# An antibody Fv against a TfoX N-terminal domain

The target was a TfoX N-terminal domain-containing protein from Terriglobia. The site spanned a largely hydrophobic patch of strands, a methionine-rich turn and a loop containing prolines and phenylalanines.

Target sequence: MPNKKEYLEFVTDWLAPLGEISERGMMGGHVLYCDGVVFALVANNVLYLKADDVTRPRFEALGLGPFRPFPDNPGTMQFHLPPAEFFEDSEVMEEWGWAAVEVGRRAQAKRKPKGPRGRKKK

Starting Fv: VH: EVQLVESGGNLVQPGGSLRLSCEVSGFTLSDYDMSWVRQAPGQGLEWLSIIGSDGQIYYAESVKDRFTISRPDSKNTLYLQMNSLRAEDTGTYFCARGGKGFSDYLDVWGQGTTVTVSS VL: DIQMTQSPSSLSASVGDRVTITCQASQDILMFVNWYQQKPGKAPKLLIYGASNLHTGVSSKFSGSGSGTHFTLTISSLQPEDIATYYCQQSYLESISFGGGTKVEIK

In silico complex, binder last:
């Protein structure tokens, strides 16, 4: 089911206190960025927050299951449902949203460029 | 049994047109994302176009404005209309089915049909 | 556009060797990489989807790993039936792109 434009606008407006929110389309949904850092995705009109080994236990303790990107096949991604109050309480949104942005920053910091590449290549 | 069968590959002159067909069986065509992928002789795979189960259509820049993907509702057939053909369009053309989900992995492929563009 | 740089372009190894093929994306694509095997004269066959998930019916000697920009496909013990060209493919954006392929041969 494609993401509705109205839902994407609502989500990005709600997340605006975190920073500059942008989105990129995929065939199955959208990926959300905060200040250029990937931190969430939206699929079938549902928001999922990026997680890692640091944050995953908090999601699991609340039964906030991982996104299953392949409904007919096994496999999950490190993106989890937000808590129930996420869209009702801005302090909950900021707490969990910032944690997801920090996950994105940790993932970005682990990538180390091998040095400058030619600008005219690819 | 899920099957994709391409047909319509032929020898054509530069500037000509050709329509490829991909007849499907074992699944409902409109429920899946469908792609065309080509392979020039001795070369790698090049994605050309996708039509989503939601009807969204995308093209590779190299074929945009010359190729048209379509999936008429009354048929179990995917089409690729190729216009203004060039020598670099020579190759084997595959249709492929995307697995259901957030992103496209191409889980079923046809055997391919060969297009040769030569003067 | 997302460029997928695959290396090596070809390799030759002995039966039983562990083989590793790498793919580098020009930008962060999360885990949205798929791996395919193509034998001469045949259509590609899906091996791995979503970076690390084994496709149904594929031997567990194939495994995938990585996230972000660096991804690997590993063949744990190379056999003659594994002679093929292997492709990575990104599916992060609305368009699709493939790596250039890695041709695997037996010494």

All structures were predictions, and effects on binding were inferred from their scores rather than measured. Numbering runs sequentially along each chain, and residues without a VH or VL label belong to the target.

## CDR-H3 and the surrounding contacts

Trial 1 put leucine in place of VH Gly101 and histidine in place of VL Tyr49, and was far inferior to the starting design by the score. The glycine had lain close to Gly28 and Pro69 through Pro71, while the tyrosine had rested on Phe70 and Asn73 and hydrogen-bonded to the Pro74 backbone. No reliable complex emerged. Leucine may have crowded the loop, but the substitutions were not tested separately.

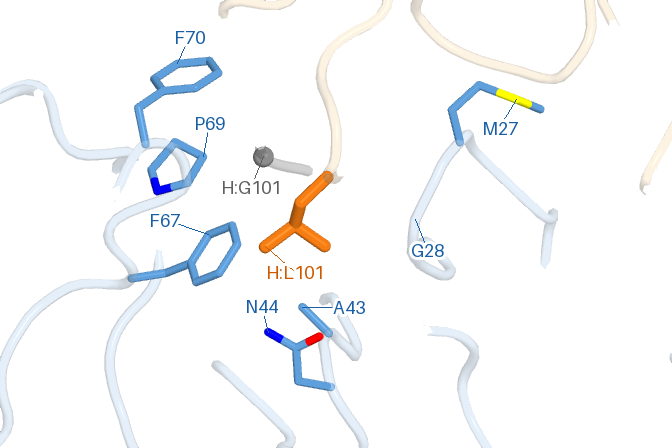
Leucine in place of VH Gly101 near Gly28, Pro69 and Phe70, with the old side chain gray, the new one orange and target residues blue. Dashes in these pictures mark polar contacts in a single prediction; some don't hold up in repeat predictions, and the text doesn't count them.

Trial 2 introduced phenylalanine in place of VH Gly52, arginine in place of VH Gly101, aspartate in place of VH Phe102 and isoleucine in place of VH Asp104. It underperformed badly in silico. VH Phe102 had nestled among Met26, Gly28, Gly29, Leu41, Ala43, Phe67 and Pro69, and VH Gly52 and Asp104 had bordered Met27. A charge in that nonpolar pocket was one plausible reason why the Fv could not be confidently placed.

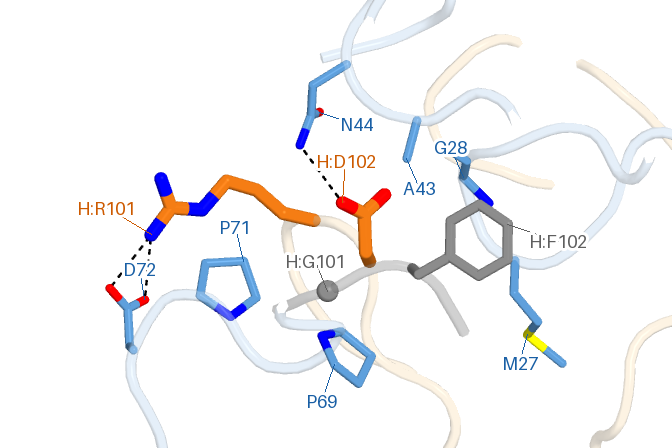
Aspartate in place of VH Phe102 and arginine in place of VH Gly101, near Gly28, Ala43 and Pro69.

Asparagine in place of both VH Asp54 and VL Ser91, with tyrosine in place of VL Phe32, was computed to be strongly unfavorable in trial 3. VL Phe32 had lain against Met26 and Met77, VL Ser91 had grazed Met26, and VH Asp54 had lacked a stable partner. The binding mode became uncertain, perhaps because a hydroxyl fitted poorly between the methionines.

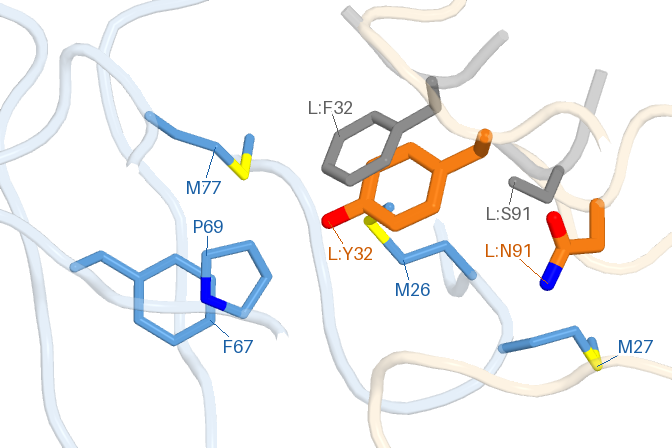
Tyrosine in place of VL Phe32 and asparagine in place of VL Ser91, near Met26 and Met77.

Trial 4 combined asparagine in place of VH Tyr58, lysine in place of VL Tyr49 and isoleucine in place of VL Leu93, and was inferior by the score. The lysine kept Phe70 and formed a salt bridge with Asp72, but gave up Asn73 and Pro74. The isoleucine still met Arg24. The Fv shifted, and the small, polar asparagine lost the tyrosine's contact with Met27, which may have contributed.

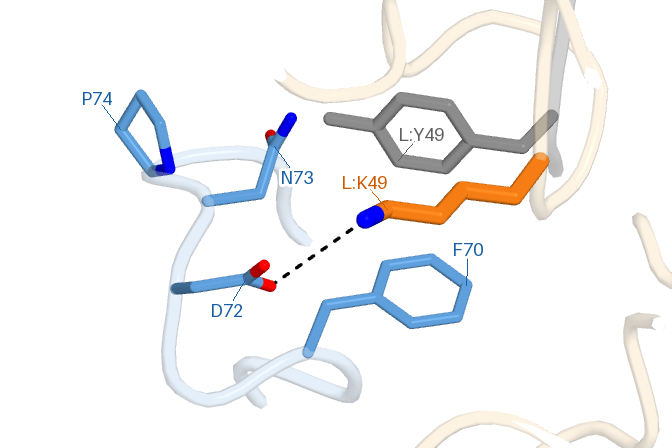
Lysine in place of VL Tyr49, beside Phe70, Asp72 and Asn73.

With tyrosine in place of VH Lys100 and alanine in place of VH Phe102, trial 5 underperformed heavily in silico. The lysine had only skimmed Pro69 through Asp72, whereas the phenylalanine had occupied the pocket. Alanine would leave that space mostly empty, a likely reason why no dependable complex was predicted.

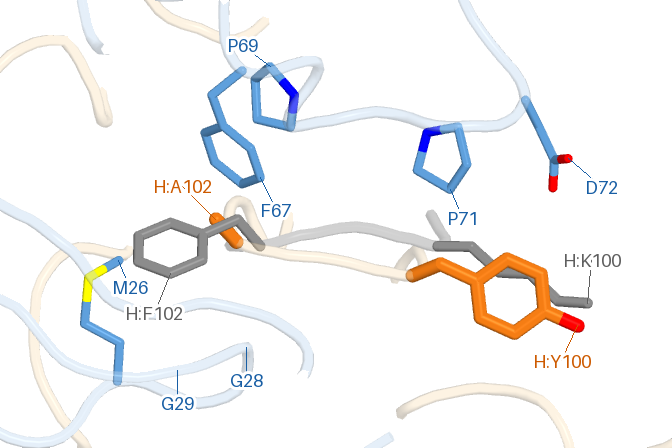
Alanine in place of VH Phe102 and tyrosine in place of VH Lys100, laid onto the earlier design's pose near Met26, Pro69 and Asp72.

Trial 6, with asparagine in place of VH Asp104 and phenylalanine in place of VL Leu93, scored about level with the running best and was not kept. Contact between VH 104 and Met27 loosened, while the new ring leaned on Arg24 as leucine had. That edge of the site appeared tolerant of different hydrophobic shapes.

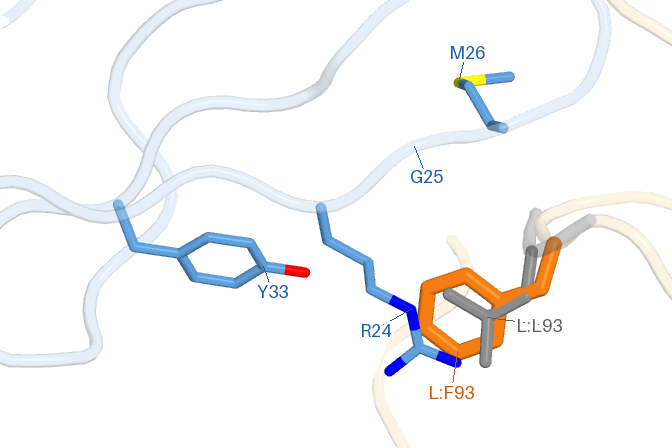
Phenylalanine in place of VL Leu93, beside Arg24 and Met26.

In trial 7, serine in place of VH Gly101, glutamate in place of VH Ser103, isoleucine in place of VL Tyr49 and glycine in place of VL Leu93 were together computed to be highly unfavorable. The prediction yielded no trustworthy arrangement. The substitutions had put a charge near Met26 and Phe70, removed the ring beside Asn73 and stripped the side chain meeting Arg24. Every variant that enlarged VH Gly101 had fared poorly, though always alongside other substitutions.

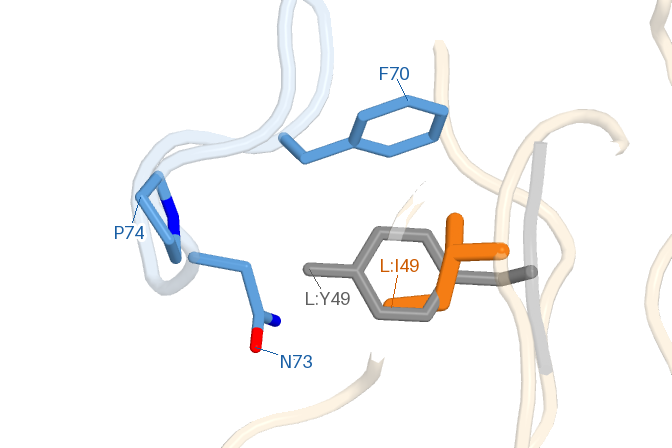
Isoleucine in place of VL Tyr49, near Phe70, Asn73 and Pro74.

Histidine in place of VH Phe102, the sole substitution of trial 8, was far inferior by the score. This alone left the Fv without a convincing position on the target. Histidine is also a flat ring, but smaller and more polar, so the pocket by Phe67 and Pro69 seemed to need hydrophobic bulk.

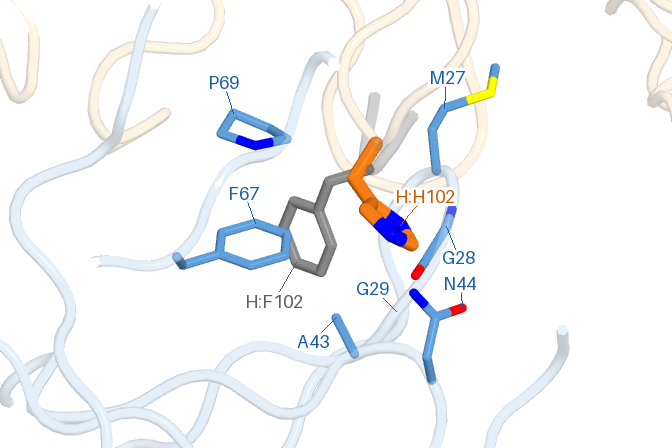
Histidine in place of VH Phe102, near Gly28, Phe67 and Pro69.

## VL against the loop and strands

Trial 9 put arginine in place of VL Tyr49 and phenylalanine in place of VL Tyr92. It outperformed the starting design in silico and became the running best. Arginine retained Phe70 and paired with Asp72, while phenylalanine kept Val31 but lost Met26 and the hydrogen bond to Tyr33. VH Ser103 gained a backbone hydrogen bond with Met27. Lysine had made the same salt bridge in trial 4, so that bridge did not guarantee a gain.

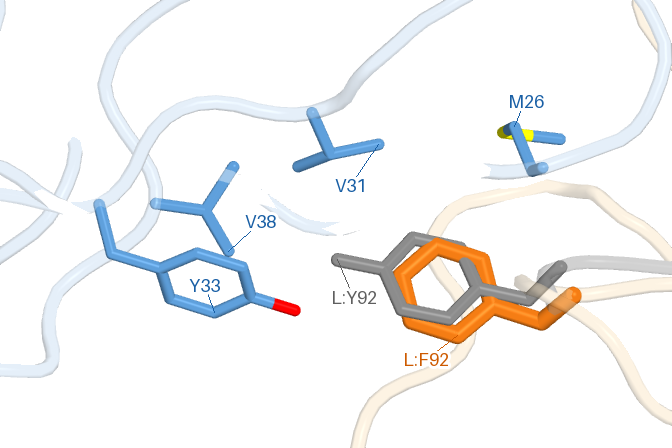
Phenylalanine in place of VL Tyr92, near Val31 and Tyr33.

Glutamate in place of VL Leu30 was computed to be very unfavorable in trial 10. It kept Val38 and traded Phe79 for a salt bridge with Lys50. The Fv also moved, separating VH Tyr58 from Met27, VH Phe102 from Ala43 and VL Phe92 from Val31. Those hydrophobic losses probably outweighed the charge pair.

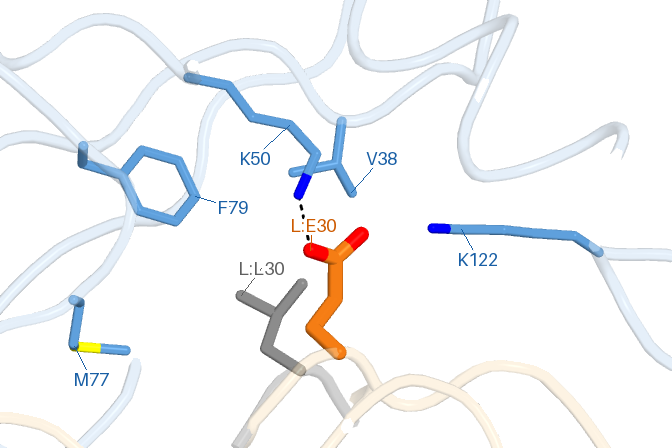
Glutamate in place of VL Leu30, near Val38, Lys50 and Phe79.

## Around Met27

Trial 11 used phenylalanine in place of both VH Asp33 and VH Tyr105, with asparagine in place of VL Ser91. It was superior by the score, and all three were carried forward. Where aspartate had hardly reached Met27, VH Phe33 covered Met27 and Gly28, plausibly a better match for that nonpolar turn. VH Phe105 stayed on Phe70, and VL Asn91 still only brushed Met26. As the Fv repositioned, VL Arg49 exchanged its Asp72 bridge for a hydrogen bond to the Pro74 backbone.

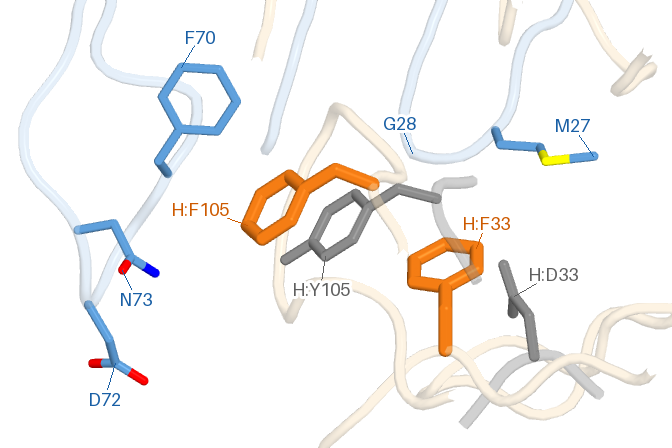
Phenylalanine in place of VH Asp33 and VH Tyr105, near Met27, Gly28 and Phe70.

Serine in place of VH Asp104 outperformed that design in silico in trial 12 and was retained. The aspartate no longer had a consistent partner, and serine approached Met27 only lightly, so contacts explained little. Shedding an unpaired charge may have helped, although asparagine had brought no gain in the paired substitution of trial 6.

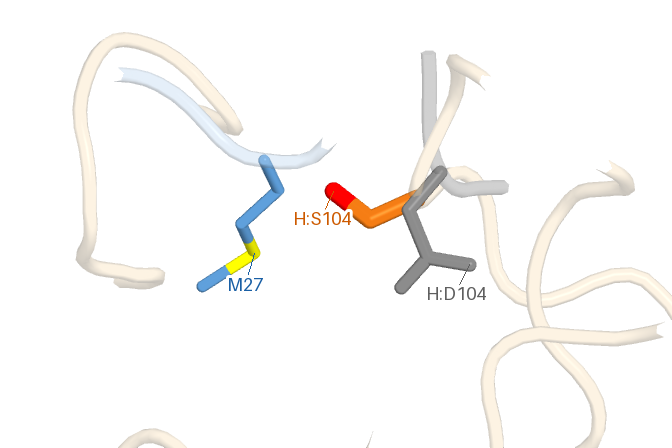
Serine in place of VH Asp104, beside Met27.

## The Lys50 edge and the Phe67 pocket

Trial 13 again put glutamate in place of VL Leu30 and was computed to be roughly neutral, leaving the running best unchanged. Glutamate once more kept Val38, released Phe79 and bridged to Lys50, this time without a shift of the Fv. Elsewhere, VH Lys100 lost a salt bridge with Asp72, which hydrogen-bonded to VH Tyr32 instead.

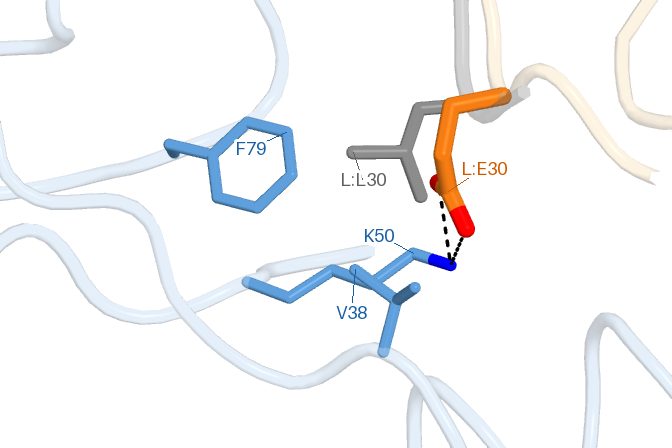
Glutamate in place of VL Leu30, with Val38, Lys50 and Phe79.

Trial 14 combined phenylalanine in place of VH Leu29, tyrosine in place of VH Phe105, valine in place of VL Ile29 and glutamate in place of VL Leu30. Superior by the score, it became the running best. Glutamate paired with Lys50 again, and the restored tyrosine stayed on Phe70. Neither residue 29 held a lasting target contact before or after. Since glutamate alone had been neutral, the others presumably mattered, perhaps by adjusting loop shape, but the contacts did not show how.

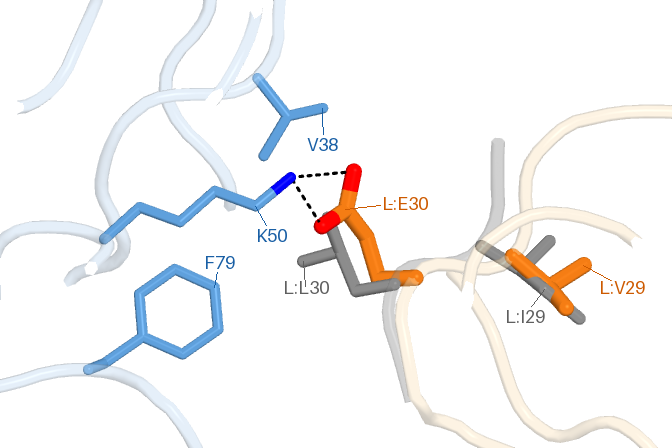
Glutamate in place of VL Leu30 and valine in place of VL Ile29, near Val38, Lys50 and Phe79.

Aspartate in place of VH Phe102 underperformed severely in silico in trial 15. The ring had still sat among Met26, Gly28, Gly29, Ala43, Phe67 and Pro69, and no credible complex formed without it. A short carboxylate probably could neither fill the pocket nor tolerate burial there.

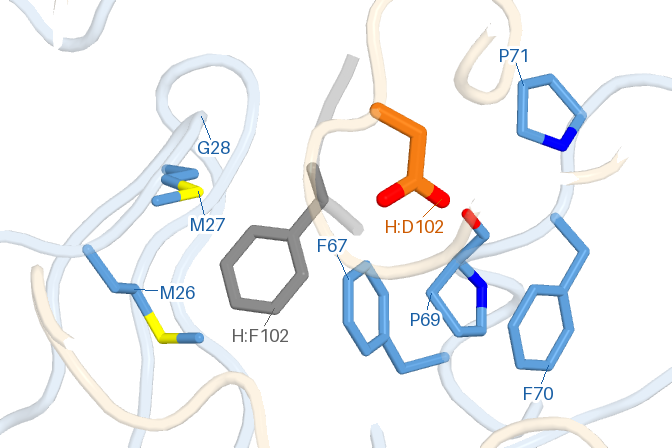
Aspartate in place of VH Phe102, laid onto the earlier design's pose near Met26, Phe67 and Pro69.

## What the site favored

The overall best design came from trial 14. It was far superior to the start by the score, with a confidently predicted interface.

Its sequence: VH: EVQLVESGGNLVQPGGSLRLSCEVSGFTFSDYFMSWVRQAPGQGLEWLSIIGSDGQIYYAESVKDRFTISRPDSKNTLYLQMNSLRAEDTGTYFCARGGKGFSSYLDVWGQGTTVTVSS VL: DIQMTQSPSSLSASVGDRVTITCQASQDVEMFVNWYQQKPGKAPKLLIRGASNLHTGVSSKFSGSGSGTHFTLTISSLQPEDIATYYCQQNFLESISFGGGTKVEIK

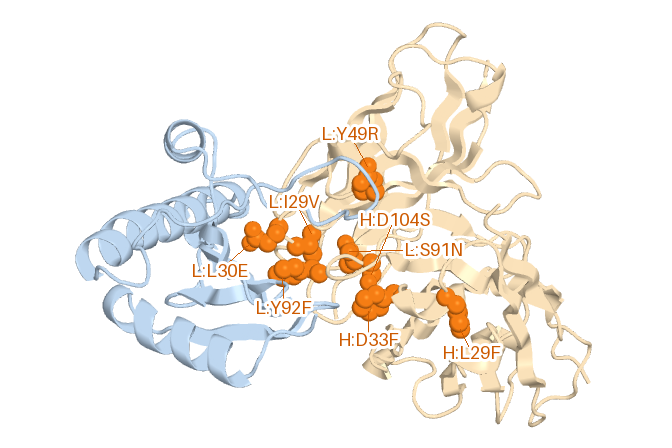
The whole final complex, with the target pale blue, the binder pale orange and side chains differing from the start as orange spheres.

The predictions favored, above all, phenylalanine at VH 102 in the pocket by Phe67 and Pro69. They also favored nonpolar cover for Met27 from VH Phe33, Ile50 and Tyr58, with a small, neutral serine at VH 104. Aromatic rings at VH 105, VL 32 and VL 92 suited Phe70, Met26 with Met77, and Val31, respectively. The best design also placed VL Arg49 along Phe70 and Asn73, and paired VH Lys100 with Asp72, VL Asp28 with Arg111 and VL Glu30 with Lys50.

The predictions argued against smaller or polar residues at VH 102, and against salt bridges gained at the expense of hydrophobic packing. Less certainly, they discouraged enlarging VH Gly101 or adding a hydroxyl to VL Phe32.